# An antibody against acylphosphatase, swap by swap

Let's begin with the surface our antibody covers: a patch of loops, the start of a helix and parts of neighbouring strands on an acylphosphatase from Candidatus Micrarchaeota. It offers a phenylalanine ring, a stretch of accessible backbone and several positively charged side chains. Every structure and binding outcome we discuss is computed rather than measured.

Here is the target: MVFAIHIQVFGAVQGVFFRANTQAMASKLNLVGWVTNKKDGSVEILAEGSRSSLEKLLEWCYHGPENAHVKELEFAWVEPKNNSKEFSVIR

And here is the starting antibody Fv: VH: QVQLVQSGAEVKKPGSSVKVSCKASGGTFSNYYIGWVRQAPGQGLEWMGVINASSGVTDYPQRFQGRVTITADESTATAYMELRSLRSDDTAVYYCARLLFLPTGIVYFDYWGQGTLVTVSS VL: DIQMTQSPSSLSASVGDRVTITCRASDMVSNNVNWYQHKPGEAPKLLIYSASNLYTGVPSRFSGSGSGTDFTLTINNLQPEDFATYYCQQTYDDDFSFGGGTKVEIK

Structure prediction before any mutation:
Amino acid sequence: MVFAIHIQVFGAVQGVFFRANTQAMASKLNLVGWVTNKKDGSVEILAEGSRSSLEKLLEWCYHGPENAHVKELEFAWVEPKNNSKEFSVIR
Amino acid sequence: QVQLVQSGAEVKKPGSSVKVSCKASGGTFSNYYIGWVRQAPGQGLEWMGVINASSGVTDYPQRFQGRVTITADESTATAYMELRSLRSDDTAVYYCARLLFLPTGIVYFDYWGQGTLVTVSS
Amino acid sequence: DIQMTQSPSSLSASVGDRVTITCRASDMVSNNVNWYQHKPGEAPKLLIYSASNLYTGVPSRFSGSGSGTDFTLTINNLQPEDFATYYCQQTYDDDFSFGGGTKVEIK
Repeated sequence: MVFAIHIQVFGAVQGVFFRANTQAMASKLNLVGWVTNKKDGSVEILAEGSRSSLEKLLEWCYHGPENAHVKELEFAWVEPKNNSKEFSVIR
Repeated sequence: QVQLVQSGAEVKKPGSSVKVSCKASGGTFSNYYIGWVRQAPGQGLEWMGVINASSGVTDYPQRFQGRVTITADESTATAYMELRSLRSDDTAVYYCARLLFLPTGIVYFDYWGQGTLVTVSS
Repeated sequence: DIQMTQSPSSLSASVGDRVTITCRASDMVSNNVNWYQHKPGEAPKLLIYSASNLYTGVPSRFSGSGSGTDFTLTINNLQPEDFATYYCQQTYDDDFSFGGGTKVEIK
């Protein structure tokens, strides 16, 4: 069964390659979706796949890559859109 | 003290590829982010992308996606930048540099290689 | 992509002058701006990081200021070794873009 999660990560999270590391993690977990930088300095993620893989991605996002400093994370389970074939970095 | 030593100058034909090496000494390579920057004659500095030497994770600006590949070999403390489908406007000096991250997430390039001139001509 | 617009593109100055170079980001970059000096035949050298912090070994006649979108590099009491090209760089976004450069030439 396909689930979807929306995650927004706040803190010192841009300029630390958060998006590239999210893509690497999501691909390893067989997730599809996207990650992007927001103008407010946050990182926004939409991911779709198995519930267990999405939970692993969420847990990773609380820390992010080694040089990130995550201050706050917001997430919600959302309806899958089923219109992605890969996990993409949106620039 | 870290030193970055790059491979020598190259002359290439349009359509070919070039692979520039960047060997680090004086420190542990596994904790390094190595970035690549080029400067064409009469032009400014241009960001080409980065590798985390320990994880292998790379990131490239959109204009180089599909043409550049950055790799690293921890056993030899060497990073590589390969640029494919060379054009004459790829003639430039190519630099590698170490990225240093502060605990605050601030990053700067503190050590630079000496540069590698790549000339692309018919 | 965040573009860094640097001005002027070149300037002529005399030893002892005060020189001001500006850099404007196309979007907010906080204080994530570095300044580099580049001379022909040499690798670039870091001068200023995080908008205003002087890198180790850099003479105190160099200073940086700004936050958000507008940044300034100032060279007081210009010296013969300061004739070079200067670049700003943003690191707020992962595409670490540079300004177009400012060539400082002897008058």

We number sequentially along each chain, without an antibody numbering scheme. Antibody residues are marked heavy or light, and all others belong to the target.

At the start, heavy Y33, heavy V50, heavy D59, heavy L99, heavy F101 and light F96 gather around target F17, while heavy V57 lies against A20 and N21. Light D94 also touches F17, hydrogen-bonds to the backbone from G15 to F17, and joins light D93 in pairing with R19. We compare each candidate with the reference, meaning the best design so far.

## Light F96Y

We start in CDR-L3, where light F96 rests against F17, and swap in tyrosine. The candidate ranks higher and becomes the reference. The ring still meets F17, but the residue now also touches G15 and hydrogen-bonds to its backbone. The added hydroxyl probably explains the gain, which comes even though light D95 loses a salt bridge to R91.

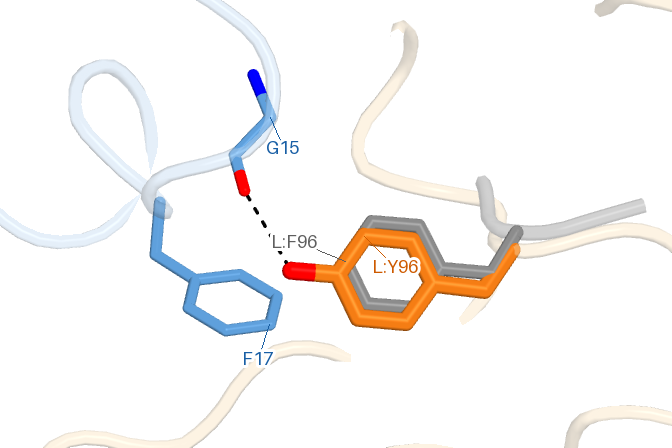
Light F96Y beside G15 and F17, with the old side chain gray, the new one orange and target residues blue. These views use one predicted model apiece and draw its polar contacts as dashes; some don't hold up in repeat predictions, and the text doesn't count them.

## Heavy F101I

Over in CDR-H3, heavy F101 sits against V16, F17 and N67. With isoleucine there, predicted affinity falls sharply, so we keep phenylalanine. Isoleucine reaches the same residues and even adds a hydrogen bond from its backbone to N67, so the contacts alone don't explain the drop. Perhaps a flat ring fills this space better than a branched chain.

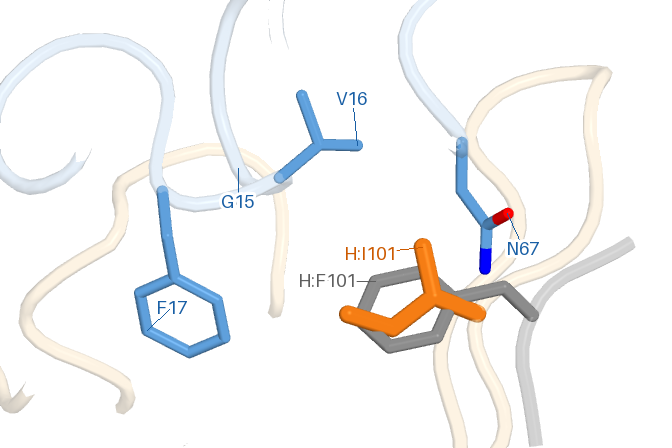
Heavy F101I with target G15, V16, F17 and N67.

## Heavy P103E

Further along that loop, heavy P103 only grazes H69. We try glutamate, and predicted binding is essentially unchanged, so proline stays. The new residue hydrogen-bonds to H69 through its backbone, but a bond at the rim may gain little over one made with water.

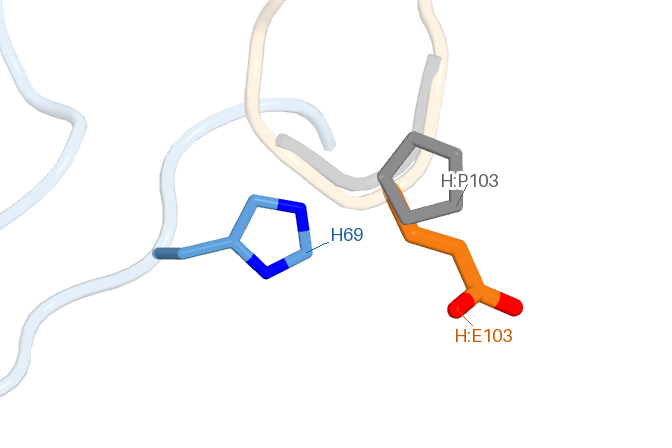
Heavy P103E beside target H69.

## Heavy D59W

Now take heavy D59 in CDR-H2, which touches F17 and A20 and forms a salt bridge with R91. What happens with tryptophan? Predicted affinity rises, and we carry the swap forward.

The indole keeps F17 and A20 and also lies against R19, V89 and R91. Meanwhile, light D95 regains its salt bridge to R91. The broader packing probably helps, since arginine's long side chain can lie along a ring while its charge finds another partner.

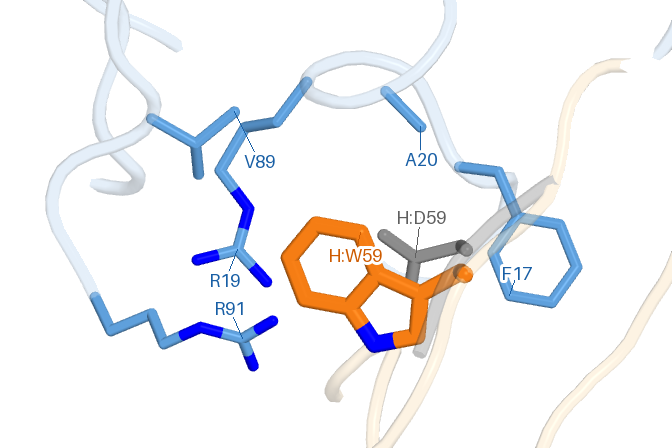
Heavy D59W among target F17, R19, A20, V89 and R91.

## Light Y92Q

Light Y92, in CDR-L3, makes a backbone-to-backbone hydrogen bond with G15. The glutamine candidate ranks about level with the reference and is not kept. The backbone bond survives and glutamine adds a hydrogen bond to Q14, but light D93 loses its salt bridge to R19. Those changes may offset each other, or this side chain may simply matter little.

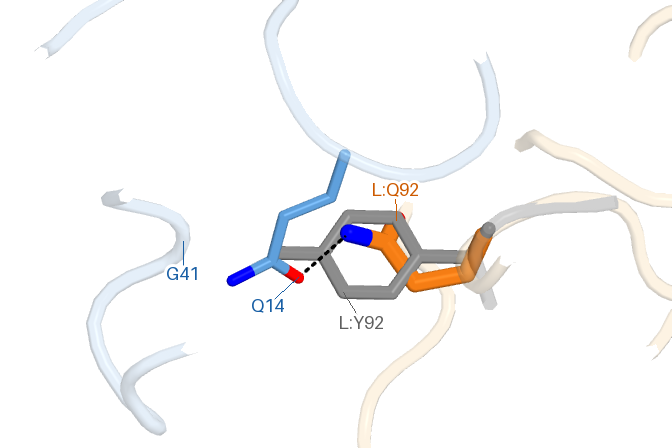
Light Y92Q with target Q14 and G41.

## Heavy F101Y

Back at heavy F101, against V16, F17 and N67, we add just a hydroxyl by swapping in tyrosine. Predicted binding is greatly reduced, and the reference stands. The complex cannot be modelled reliably, so we have no new contacts to inspect. One possibility is that the site has neither room nor a partner for the hydroxyl.

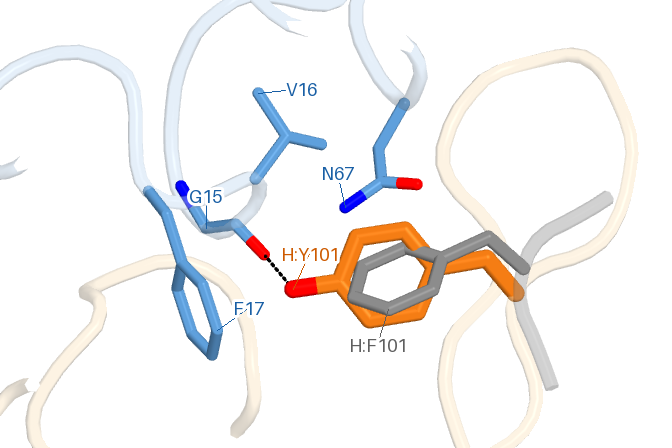
Heavy F101Y with target G15, V16, F17 and N67.

## Heavy Y33M

In CDR-H1, heavy Y33 touches F17 and, in this reference, hydrogen-bonds to N67. Methionine leaves predicted affinity about the same, and we stay with tyrosine. The hydrogen bond goes while the contact with F17 remains, which suggests that nonpolar packing is enough here.

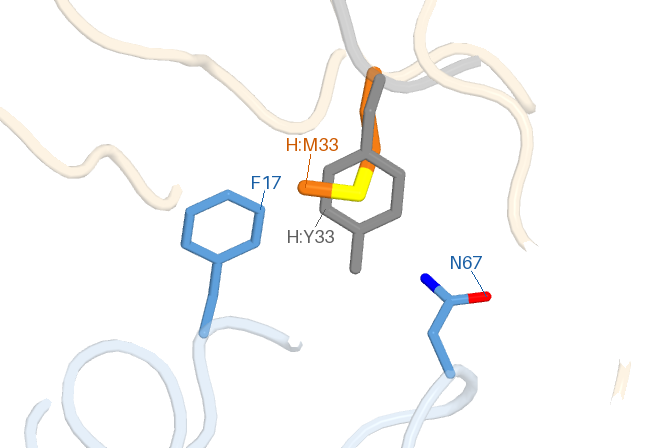
Heavy Y33M beside target F17 and N67.

## Light D93F

Light D93, in CDR-L3, forms a salt bridge with R19. Swapping it for phenylalanine is predicted to impair binding severely, so aspartate remains. The ring merely brushes Q14 and G15, and the salt bridge is gone. Next door, light D94 loses its packing against G15 and its hydrogen bond to the V16 backbone. The swap seems to both remove a charge pair and unsettle the neighbouring residue.

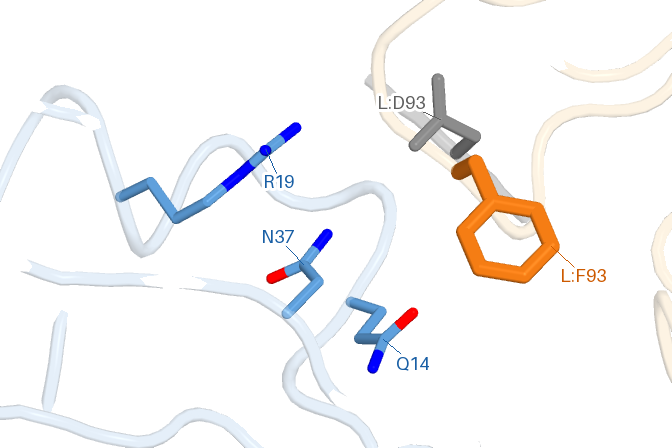
Light D93F with target Q14, R19 and N37.

## Heavy F101L

We return to heavy F101 and its contacts with V16, F17 and N67, this time with leucine. The candidate ranks far lower and is set aside. Like isoleucine, leucine keeps those neighbours and bonds to N67 through its backbone. Taken with tyrosine, these results suggest a site that needs the particular shape of an unsubstituted phenyl ring.

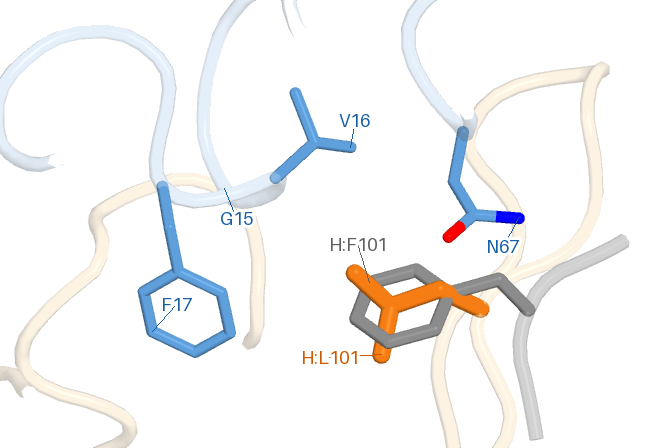
Heavy F101L with target G15, V16, F17 and N67.

## Light Y92F

Suppose we take the hydroxyl off light Y92, whose backbone bonds to that of G15. With phenylalanine, predicted binding is practically unchanged, and the reference holds. The same hydrogen bond forms, as we would expect of a contact made by the main chain, and the hydroxyl appears dispensable.

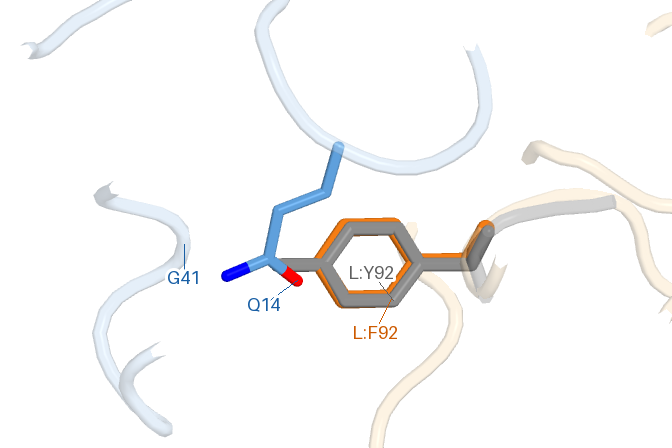
Light Y92F with target Q14 and G41.

## Light D95Y

In the same loop, light D95 pairs with R91. When we swap in tyrosine, predicted affinity decreases steeply, so we keep the acid. No dependable bound arrangement emerges. Losing the charge is a plausible cause, but remember that light F96Y ranks higher despite losing this very salt bridge. Tyrosine's bulk, or an effect on loop shape, may also matter.

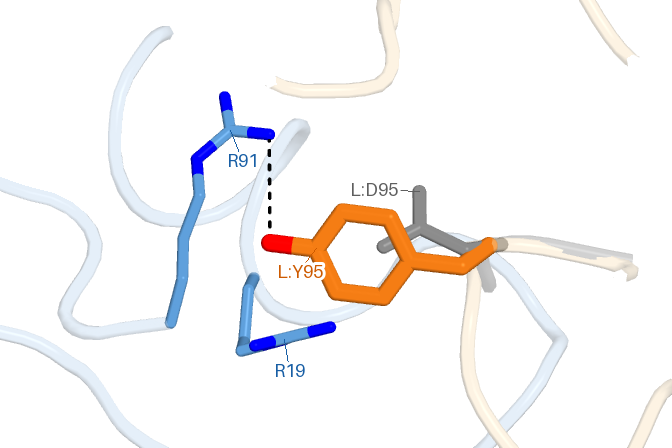
Light D95Y with target R19 and R91.

## Light Y96L

Now we revisit light Y96, which touches G15 and F17 and hydrogen-bonds to the G15 backbone. With leucine, the candidate ranks lower, and tyrosine stays. Leucine makes no lasting contact with the target, although heavy V57 picks up N21. It is probably too short to reach, and it has no hydroxyl to offer.

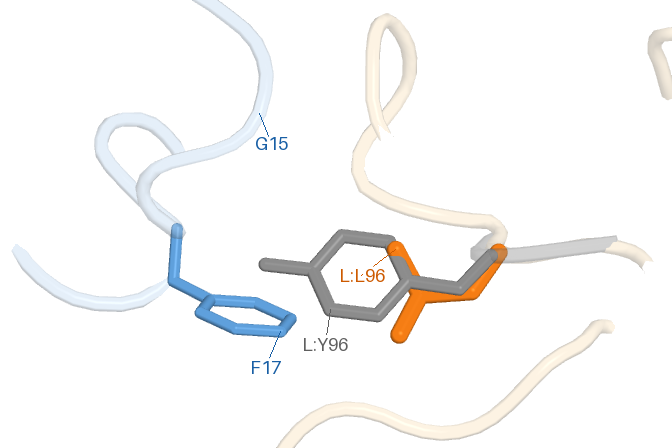
Light Y96L beside target G15 and F17.

## Heavy L100K

Heavy L100 lies in CDR-H3 and has no consistent contact with the target. We swap in lysine. Predicted affinity increases, and this candidate becomes the reference.

Lysine makes no consistent contact either, so direct contacts don't explain the gain. Elsewhere, heavy V57 now meets N21, but that also happens with light Y96L, which ranks lower. An indirect effect on the loop's shape or its interaction with water is possible.

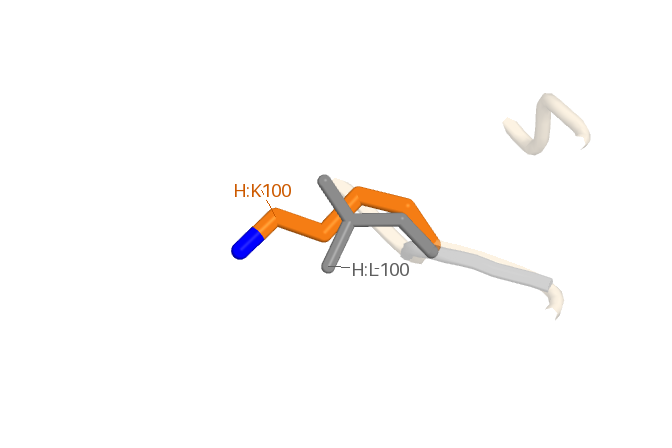
Heavy L100K, with no target residue near enough to draw.

## Heavy V50Y

In CDR-H2, heavy V50 sits against F17. Tyrosine here is predicted to impair binding greatly, and we keep valine. The antibody can no longer be placed on the target with confidence. A likely explanation is crowding, because a large ring would have to fit among the side chains already surrounding F17.

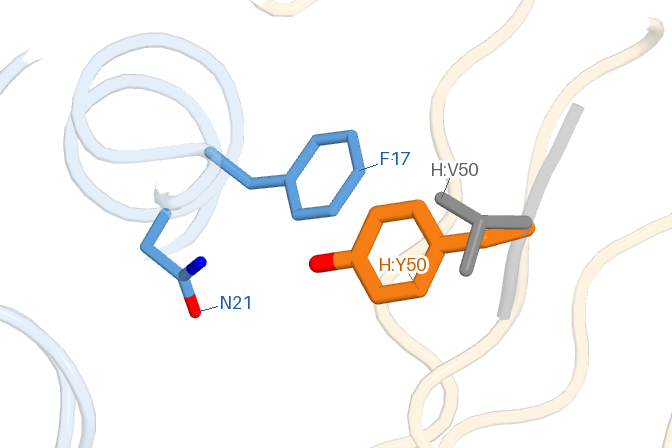
Heavy V50Y with target F17 and N21.

## Heavy T104W

Heavy T104, in CDR-H3, makes only glancing contact with A12. With tryptophan, predicted binding is reduced, so threonine remains. The indole does settle against H69, and that new contact doesn't account for the loss. Accommodating so much bulk may cost the loop more than the contact returns.

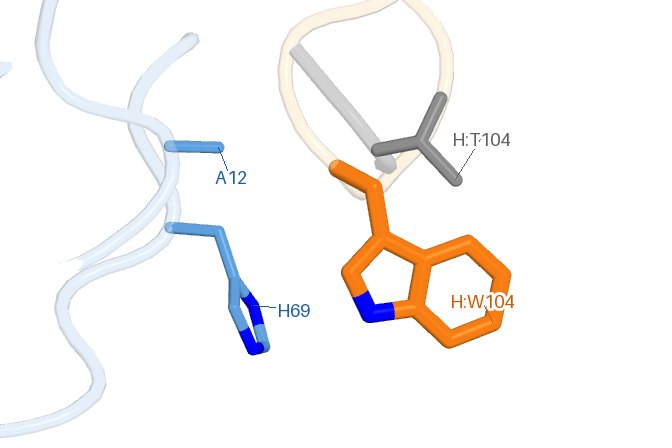
Heavy T104W with target A12 and H69.

## Light Y92Q, with heavy L100K in place

Light Y92 still bonds backbone to backbone with G15, and we try glutamine on the current reference. Predicted affinity hardly moves, and the swap is not kept. Glutamine again preserves that bond and adds one to Q14. This time heavy Y33 gains a hydrogen bond to N67, while heavy W59 loses touch with A20. With tyrosine, phenylalanine and glutamine ranking alike, the backbone seems to be what counts here.

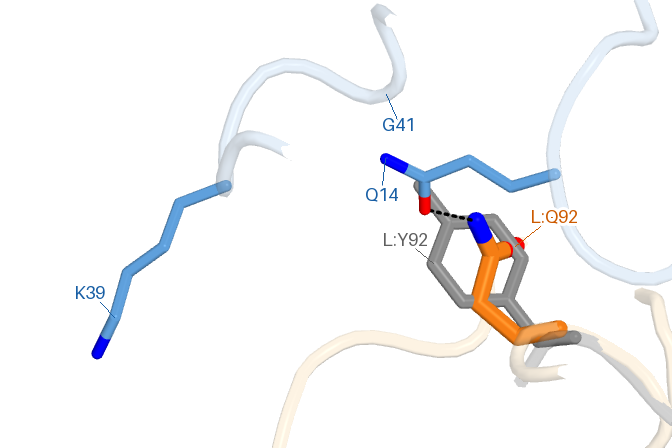
Light Y92Q with target Q14, K39 and G41.

## Light D27E

Out in CDR-L1, light D27 forms a salt bridge with K39 in the starting design but only skims it in the reference. We lengthen it to glutamate, and predicted binding is effectively unchanged, so aspartate stays. Glutamate finds no stable contact, which suggests that this peripheral charge pair contributes little.

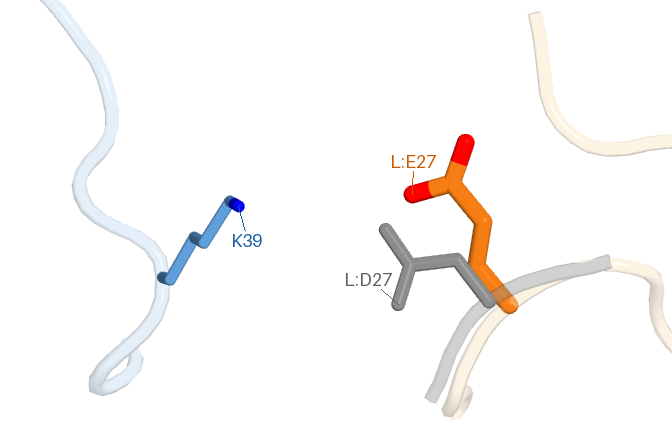
Light D27E near target K39.

## Light D27F

We can also replace light D27, with its faint contact to K39, by phenylalanine. The candidate ranks about the same, and we keep the reference. The ring lies against K39, but packing on a flexible lysine at the edge of the site probably offers little.

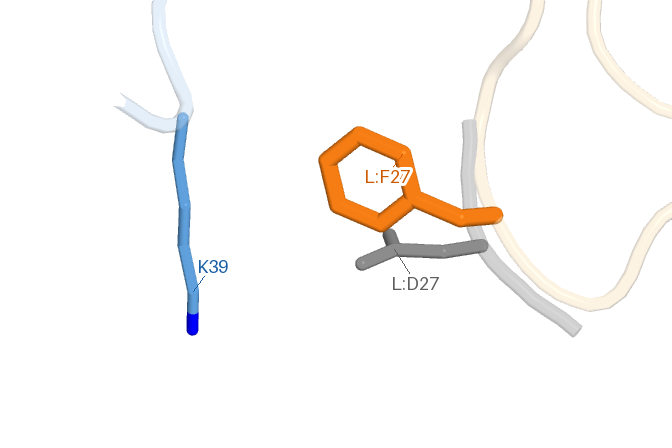
Light D27F near target K39.

## Heavy D59W + heavy L100K + light F96Y

That brings us to the best design overall: VH: QVQLVQSGAEVKKPGSSVKVSCKASGGTFSNYYIGWVRQAPGQGLEWMGVINASSGVTWYPQRFQGRVTITADESTATAYMELRSLRSDDTAVYYCARLKFLPTGIVYFDYWGQGTLVTVSS VL: DIQMTQSPSSLSASVGDRVTITCRASDMVSNNVNWYQHKPGEAPKLLIYSASNLYTGVPSRFSGSGSGTDFTLTINNLQPEDFATYYCQQTYDDDYSFGGGTKVEIK

It carries heavy D59W + heavy L100K + light F96Y, ranks far higher than the start, and has a confidently predicted interface. In this model, heavy Y33 hydrogen-bonds to N21, and the framework also reaches R91, through the backbone of heavy Y60 and packing by heavy Q62.

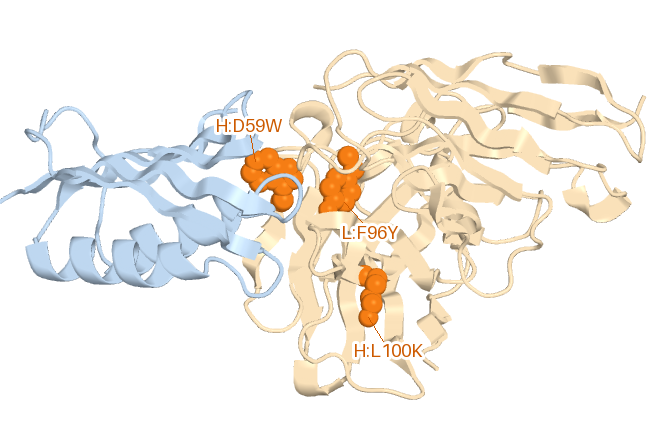
The whole final complex, with the target pale blue, the antibody pale orange and side chains that differ from the start as orange spheres.

## What this target wants from a binder

So what do we take away? The predictions favor a closely fitted, largely nonpolar pocket around F17, with phenylalanine at heavy 101 and a small side chain such as valine at heavy 50. Heavy 33 can be tyrosine or methionine, and heavy L99 contributes a contact we have not tested. Tryptophan at heavy 59 extends that packing toward R19, V89 and R91.

They also favor a polar CDR-L3. Tyrosine at light 96 reaches the G15 backbone, and aspartates at light 93 and light 95 face R19 and R91. Light D94, also untested, holds the backbone from G15 to F17 in the model. Lysine is preferred to leucine at heavy 100, for reasons the contacts leave open.

The predictions argue against trading light D93 or light D95 for aromatic rings, adding large rings at heavy 50 or heavy 104, shortening light Y96 to leucine, and replacing heavy F101 even with close relatives. The swaps tried at light 27, light 92 and heavy 103 make little difference, even when they add a contact. Predicted binding appears to depend most on the fit around F17 and on polar partners for the neighbouring backbone and arginines.